Nanobody substitutions against a DUF2147 domain-containing protein

A strand phenylalanine, touched by three of the starting nanobody's side chains at once, marked the site on this DUF2147 domain-containing protein from Hyphomicrobiales. All structures and binding effects described here were computed, and none was measured.

Target sequence: MHRLAIFAVIAAFIMQATPSWAAGRDPWVGEYGINCPKAQCRIEITHTRGKNYHLRFVAADRMNAAKVLCKADIPMVRGRLEFTPSEQYDDGLSGSYKSDPLVWAIRTVVDGSIQFFVNNTKCGRFNMMGEYAPIGD

Starting nanobody (VHH): QVKLQESGGGLVQPGGSLRLSCASSVPLSRFASMGWYRQAPGKQRELVAGILYSGSTSYADSVKGRFTISRDDAKNTVFLQMNSLTTEDTAVYYCNAVLVRGGIPIQYWGQGTQVTVSS

Predicted complex (target, then binder):
């Protein structure tokens, strides 16, 4: 019956239209690590809705990742970053944290590292700013 | 070589005013942001006011309505106008500038200028 063939064609078309972009990973979402003094430090980036993301900084005990020493939660917005006319990025995250009104992240194309900027606002004793490498693949 | 030099600090009575200046050895247009930070004895350094390349400004809650950050690109200078000062504003004030190149932030700091608010 032609209606069953039409439904099968529509279903196949819908599945074809969906898989490629749905299978693509969000390049921001994941965990990223950095060496920090007497601890292990990481950022965890999750997508919430639309252009809204969430960045969590965690400093944990060097020998026990479940023992959290400090945690900071920073809402971020994905979009274009314009630092100067000669230094612009089409895709970055921006936000604020406590007394620091300018927080941002840029993802490097070479290895997917995240350059995270928070100017001298700490989580406890931990400086959160730095270049974080992807954890895992 | 980028250098930042603060001036304008000093001793002032409560309720008084001071204007801090930060002269840059390079055009301010090179920086993504500039700002003023302060550090009182025994405390962490904190942001007081910031100004982006775009001209957008932001302030710590403790200084909103009393302090104003501004810039003069022709003079390569950033200012902090401080009004209605209290003893809790006593600190060393630092000028900061952030340059971003290739996605890497580079921070520059002045040496600081002392502001003392006391009777």
């Amino acid at each position: 019956m032609h209606r069953l063939a039409i439904f099968a064609v529509i279903a196949a078309f819908i599945m074809q239209a969906t898989p490629s972009w749905a299978a693509g990973r969000d390049p921001w979402v994941g965990e990223y690590g950095i060496n920090c003094p007497k601890a292990q430090c990481r950022i965890e980036i999750t997508h919430t809705r639309g252009k809204n993301y969430h960045l969590r900084f965690v400093a944990a005990d060097r020998m026990n990742a479940a023992k959290v020493l400090c945690k900071a939660d920073i809402p971020m917005v994905r979009g274009r970053l314009e630092f100067t006319p000669s230094e612009q990025y089409d895709d970055g995250l921006s936000g604020s944290y406590k007394s620091d009104p300018l927080v941002w992240a840029i993802r490097t194309v070479v290895d997917g590292s995240i350059q995270f900027f928070v100017n001298n606002t700490k989580c406890g004793r931990f400086n959160m700013m730095g270049e974080y490498a992807p954890i895992g693949d | 070589q980028v250098k930042l030099q603060e001036s304008g600090g000093g001793l002032v009575q409560p309720g008084g005013s001071l204007r801090l200046s930060c002269a840059s050895s390079v055009p301010l247009s090179r920086f993504a942001s500039m700002g003023w930070y302060r550090q009182a004895p025994g405390k962490q350094r904190e942001l007081v006011a910031g100004i982006l390349y775009s001209g957008s400004t932001s302030y710590a809650d403790s200084v909103k309505g009393r302090f104003t950050i501004s810039r003069d690109d022709a003079k390569n200078t950033v200012f902090l106008q401080m009004n209605s000062l209290t003893t809790e504003d006593t600190a060393v004030y630092y000028c900061n500038a952030v340059l971003v190149r290739g996605g890497i932030p580079i921070q520059y700091w002045g040496q600081g200028t002392q502001v003392t608010v006391s009777s």

Residues are numbered sequentially along each chain, without an antibody numbering scheme. The phenylalanine was target Phe117. In the starting model, the binder's CDR3 lay against it and against target Phe83, Glu87, Tyr89, Trp104 and Gln115, all in strands. CDR1 and CDR2 met target residues 83 to 85 and the loop holding Pro101 and Leu102, while framework residues reached target Asn119 and Asn120. Each variant was made from the running best, initially the starting design.

Variant 1. Y53V replaced a CDR2 tyrosine that rested against target Thr84 and Pro85. In the predictions, this variant looked like a much worse binder than the running best. No reliable binding pose emerged, so there were no new contacts to inspect. A short valine may have been unable to cover the surface that the ring had reached. The starting design was retained.

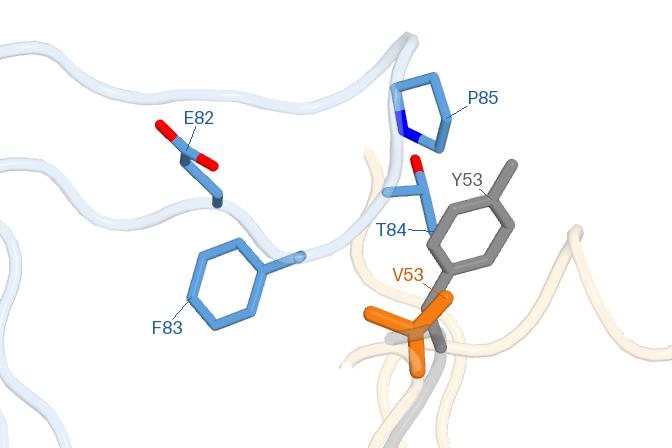
Y53V beside target Glu82, Phe83, Thr84 and Pro85, with the old side chain gray, the new one orange and target residues blue. Only one of the repeated predictions is pictured each time, with dashes for its possible hydrogen bonds; the discussion ignores those that don't recur across predictions.

Variant 2. S29L, V98A and G103T were made together. Ser29 in CDR1 only grazed target Thr84, while in CDR3 Val98 lay against target Phe117 and the Gly103 backbone hydrogen-bonded to target Tyr89. After these substitutions, the binder was predicted to show a large loss in affinity, and they were dropped. The complex could not be modelled with confidence. Less cover over Phe117 and a branched side chain in place of glycine were both plausible causes, but could not be separated.

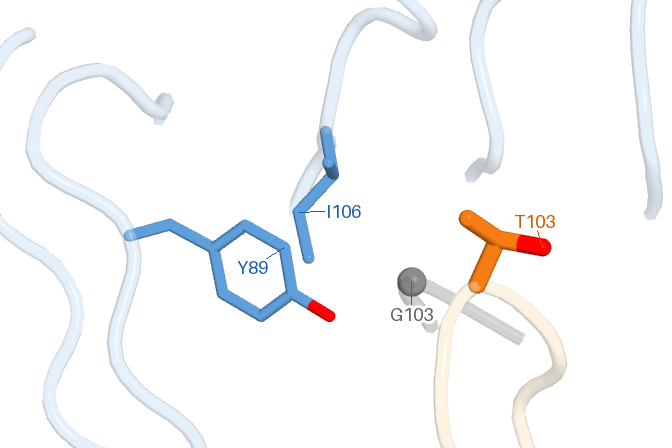
G103T near target Tyr89 and Ile106, with the variant laid onto the earlier design's pose.

Variant 3. A32N changed a CDR1 alanine that sat against target Phe83. Taken alone, this variant was expected to bind the target far less tightly than the running best. Again no dependable pose was found. A larger, polar amide probably fitted poorly where a methyl group had met an aromatic ring, and Ala32 was kept.

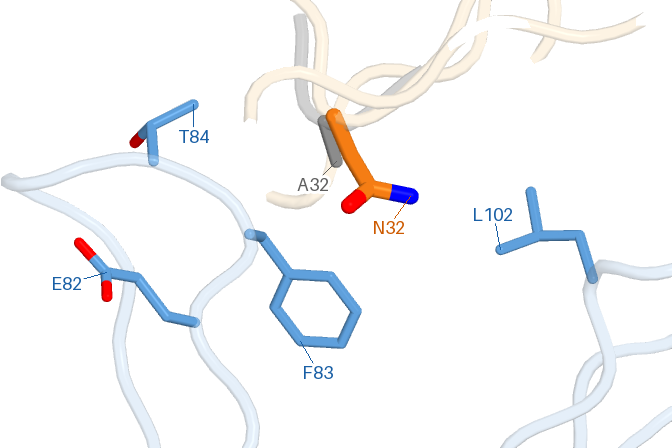
A32N with target Glu82, Phe83, Thr84 and Leu102.

Variant 4. A32I and G103P altered the alanine on target Phe83 and the glycine whose backbone bonded to target Tyr89. Applied to this binder, they yielded a much looser predicted binder, with no trustworthy pose, and were discarded. Both larger replacements for Ala32 had fared badly, which would fit a shortage of room. However, proline restricts the backbone and lacks an amide hydrogen, so G103P could also have been responsible.

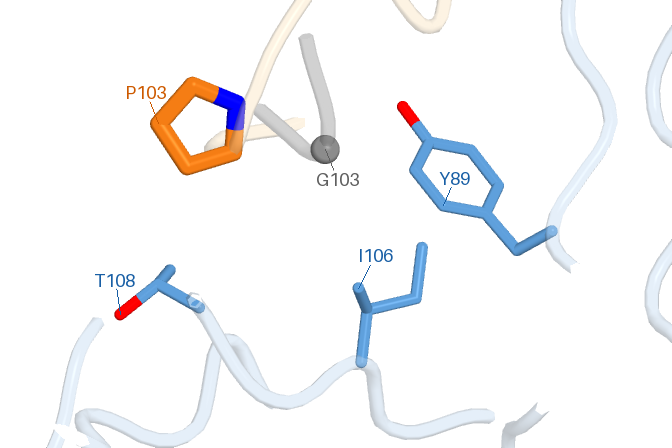
G103P near target Tyr89, Ile106 and Thr108, with the variant superimposed on the earlier design's pose.

Variant 5. F31L and Q107K changed CDR1 and CDR3, respectively. Phe31 only brushed target Phe83 and Thr84, whereas Gln107 lay on target Phe117 and hydrogen-bonded to target Asn119. The variant looked like a better binder in the predictions and became the running best. Leu31 remained marginal. Lys107 packed against target Phe117, Asn119 and Met129 and bonded to the Asn119 backbone, and binder Pro105 now reached Met129 too. Lysine can lay its long hydrocarbon stem on nonpolar groups while its amine finds a backbone carbonyl, making it the likelier contributor, although it was not tested alone.

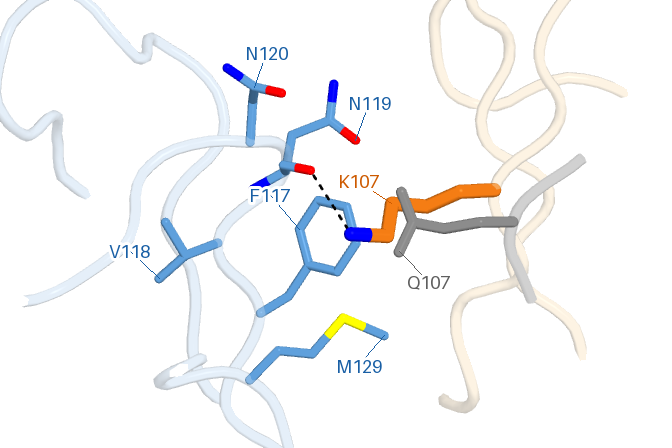
Q107K among target Phe117, Val118, Asn119, Asn120 and Met129.

Variant 6. Y53I returned to the CDR2 tyrosine, which in the running best touched target Phe83, Thr84 and Pro85. After Y53I, the binder showed approximate parity in predicted affinity, and Tyr53 stayed. Isoleucine touched only Thr84, so the ring was apparently dispensable in this background. The contacts did not explain the contrast with valine; the extra carbon or the intervening substitutions may have mattered.

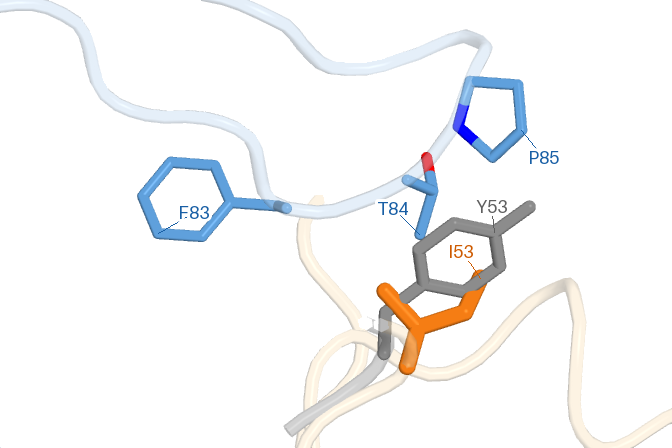
Y53I beside target Phe83, Thr84 and Pro85.

Variant 7. S29N, L31S and Y53T placed small polar residues in CDR1 and CDR2. Ser29 and Leu31 had made only glancing contact with the target, while Tyr53 covered target Phe83, Thr84 and Pro85. This variant was expected to bind less tightly than the running best and was set aside. Asn29 and Ser31 stayed peripheral, and Thr53 traded the packing for a hydrogen bond to the Phe83 backbone. That bond may not have repaid the lost nonpolar contact, though the CDR1 changes could have contributed.

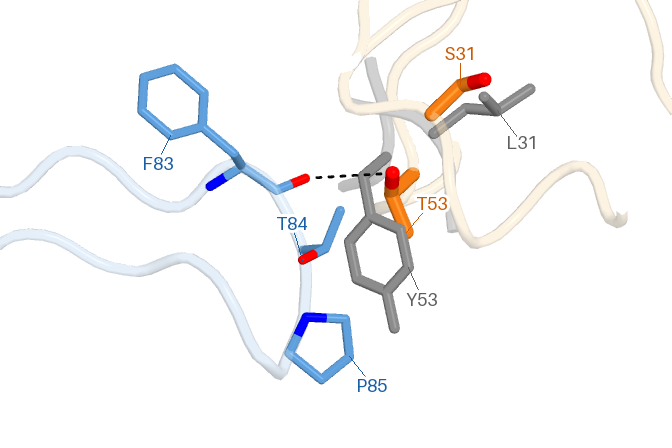
Y53T and L31S with target Phe83, Thr84 and Pro85.

Variant 8. P105K replaced a CDR3 proline that lay against target Trp104, Gln115, Phe117 and Met129. It yielded a far looser binder in the predictions and was not kept. The nanobody adopted a different pose, with Lys105 against target Glu82. The largely nonpolar patch that had held the proline was probably a poor place to bury a charge.

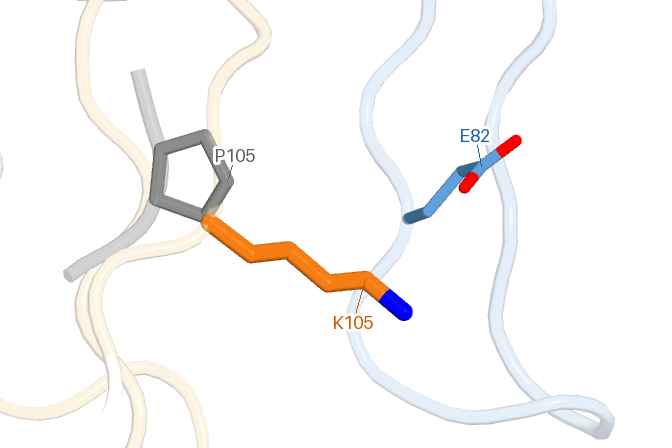
P105K beside target Glu82, with the old binder laid onto the new pose.

Variant 9. S56T, G102R and K107Q were combined. Ser56 in CDR2 had no consistent target contact, the Gly102 backbone in CDR3 bonded to target Glu87, and Lys107 engaged target Phe117, Asn119 and Met129. Computationally, the variant looked like a much worse binder, so the running best stood. Thr56 made no stable contact and Arg102 kept the backbone bond, but Gln107 retained only Phe117. Binder Leu52 gained contact with target Leu102, while binder Arg45 lost its hydrogen bond to target Asn120 and Pro105 left Met129. The losses clustered around position 107, pointing to removal of the lysine as the likely cause.

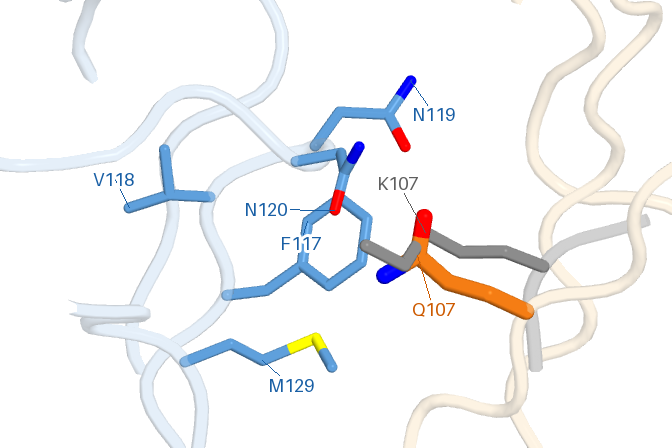
K107Q with target Phe117, Val118, Asn119, Asn120 and Met129.

Variant 10. L31F restored the original CDR1 residue, alongside R101K and G102R in CDR3. Leu31 had skimmed target Phe83 and Thr84, Arg101 had skimmed target Glu87, and the Gly102 backbone bonded to that glutamate. After these substitutions, the binder showed a predicted gain in affinity, and all three were carried forward. The contacts were essentially unchanged and did not explain the gain. Extra positive charge near Glu87 might have helped, but no substitution was isolated. The result did suggest that G102R was not inherently harmful and that Leu31 was not essential.

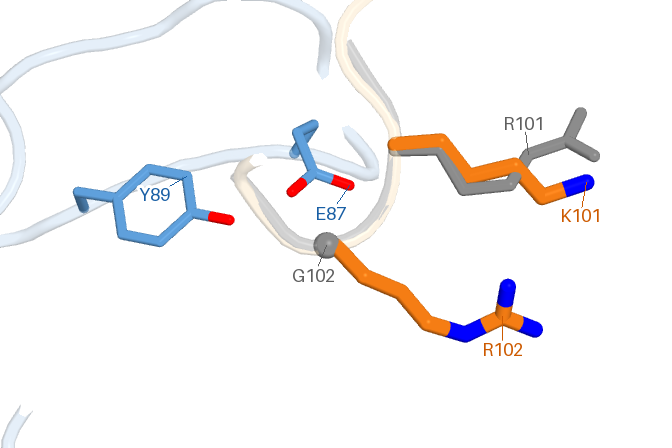
G102R and R101K near target Glu87 and Tyr89.

Variant 11. V100I added one carbon to a CDR3 valine nestled against target Phe83, Glu87 and Trp104. Taken alone, this variant was predicted to bind far less tightly, and Val100 was retained. Isoleucine touched the same three residues, but the bond from binder Arg45 to target Asn120 disappeared, as did the contact of Pro105 with target Met129. The space may already have been full, so that extra bulk disturbed the fit elsewhere.

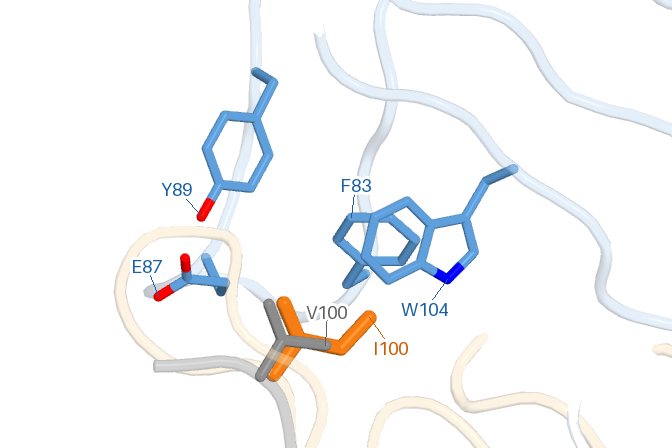
V100I against target Phe83, Glu87, Tyr89 and Trp104.

Variant 12. P105F put an aromatic ring in place of the proline on target Trp104, Gln115, Phe117 and Met129. It yielded a much tighter predicted binder and became the running best. Phe105 kept the first three partners and added target Phe83 and Ile106, while giving up Met129. A backbone bond from binder Gly103 to target Glu87 was also lost. The ring probably filled an aromatic, hydrophobic hollow that proline had only partly occupied, outweighing those losses.

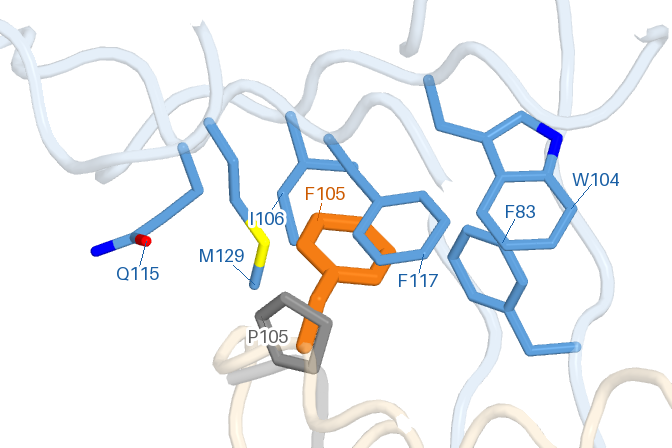
P105F among target Phe83, Trp104, Ile106, Gln115, Phe117 and Met129.

Variant 13. R30D reversed the charge of a CDR1 residue that scarcely reached target Thr84. In the predictions, it looked like neither a better nor a worse binder, and Arg30 stayed. Aspartate was just as peripheral, which probably explained why the charge mattered so little.

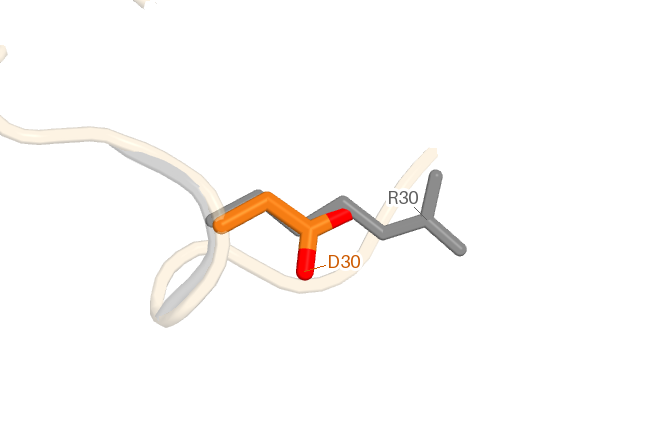
R30D, with no target residue close enough to be drawn.

Variant 14. V100L and F105L put leucine at two CDR3 positions. Val100 had touched target Phe83 and Glu87, and Phe105 had spanned target Phe83, Trp104, Ile106, Gln115 and Phe117. After this pair, the binder showed a large computed loss in affinity, and neither was kept. The pose shifted: Leu100 held the same partners, but Leu105 touched only target Met129. Binder Leu47 and Leu52 gained contacts with target Ser99, Pro101 and Leu102, while binder Tyr37 lost target Asp100, Asn119 and Asn120. Crowding at position 100, removal of the ring, or both could have displaced the nanobody.

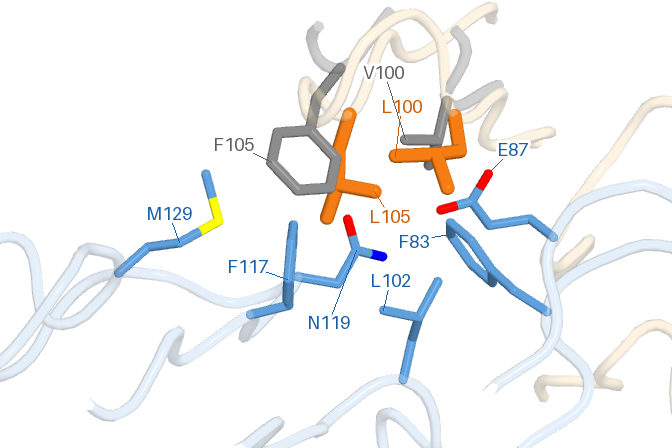
F105L and V100L with target Phe83, Glu87, Leu102, Phe117, Asn119 and Met129, the old binder laid onto the new pose.

Variant 15. S33G removed a CDR1 side chain that rested on target Leu102. Taken alone, this variant was expected to bind less tightly, so Ser33 remained. Glycine hardly reached Leu102, and binder Lys107 lost a bond to the target Val118 backbone. New contacts from binder Leu47, Leu52 and Tyr53 to target Ser99, Pro101 and Phe83, respectively, apparently did not compensate. The serine may have served as a small spacer that kept the binder seated.

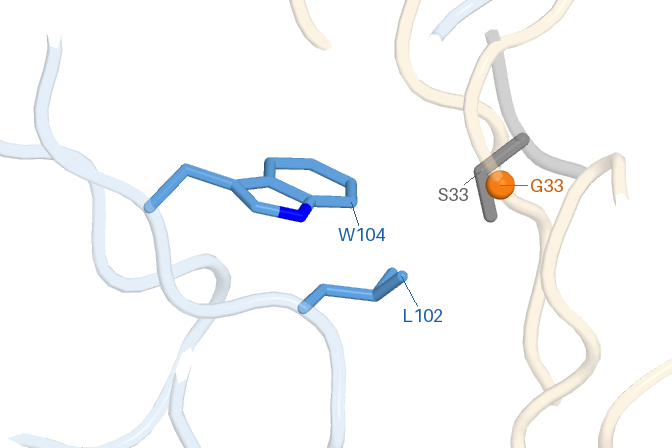
S33G beside target Leu102 and Trp104.

Variant 16. F105P and K107Q restored two starting residues in CDR3. Phe105 had occupied the hollow around target Trp104, and Lys107 had packed on target Phe117, Asn119 and Met129 while bonding to the Val118 and Asn119 backbone. The pair yielded a far looser binder in the predictions and was dropped. Pro105 did not reach Phe83 or Ile106, and Gln107 kept only Phe117 and a bond to Asn119. Binder Tyr37 lost target Asp100 and Arg45 lost its bond to target Asn120, although Ser58 gained target Pro101 and Gly103 regained Glu87. The result agreed with the earlier value of Phe105, but did not isolate the lysine's share.

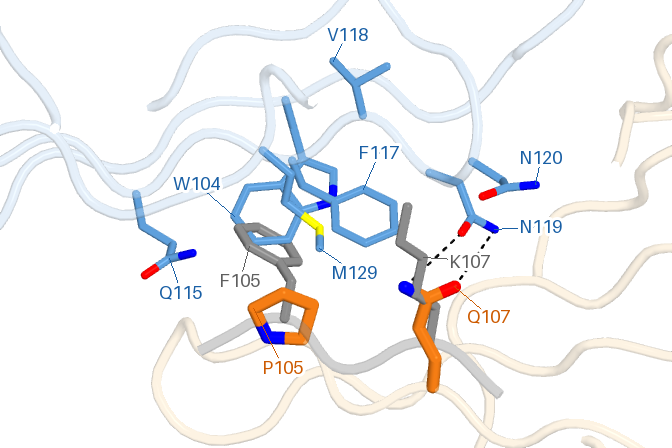
F105P and K107Q with target Trp104, Gln115, Phe117, Val118, Asn119, Asn120 and Met129.

The overall best design was variant 12, carrying R101K, G102R, P105F and Q107K relative to the start. It was predicted to bind far better than the starting design, with a confidently modelled interface.

Final sequence: QVKLQESGGGLVQPGGSLRLSCASSVPLSRFASMGWYRQAPGKQRELVAGILYSGSTSYADSVKGRFTISRDDAKNTVFLQMNSLTTEDTAVYYCNAVLVKRGIFIKYWGQGTQVTVSS

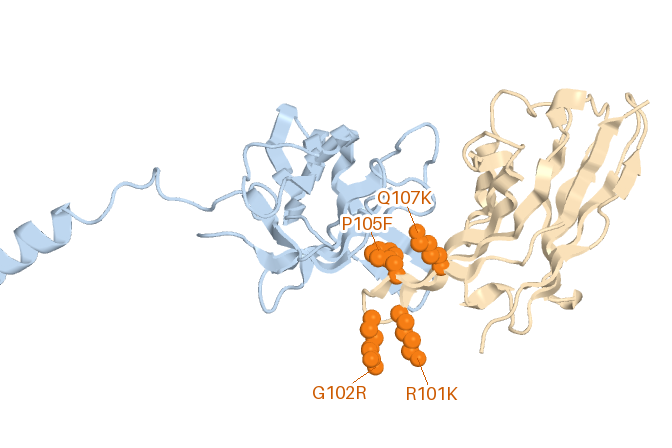
The whole final complex, with the target pale blue, the binder pale orange and side chains that differ from the start as orange spheres.

The predictions favored a binder whose CDR3 carried the interface. The clearest preference was for phenylalanine at position 105, against target Phe83, Trp104, Ile106, Gln115 and Phe117. Lysine at 107 appeared to suit the neighboring Phe117, Met129 and backbone of Val118 and Asn119, though it was only ever changed alongside other residues. The favored designs kept compact valines at 98 and 100, and backbone bonds from binder positions 102 and 103 to target Glu87 and Tyr89.

Around that core, the predictions favored small side chains at binder Ala32 and Ser33, facing target Phe83 and Leu102, and tyrosine or isoleucine at 53. Framework Tyr37 and Arg45, with CDR3 Asn96, supplied hydrogen bonds to target Asp100, Asn119 and Asn120, but were never varied. Binder positions 30 and 31 seemed more permissive. The predictions argued against lysine at 105, extra bulk at 32 or 100, valine at 53 and glycine at 33, and, less certainly, against replacing Gly103 or Lys107.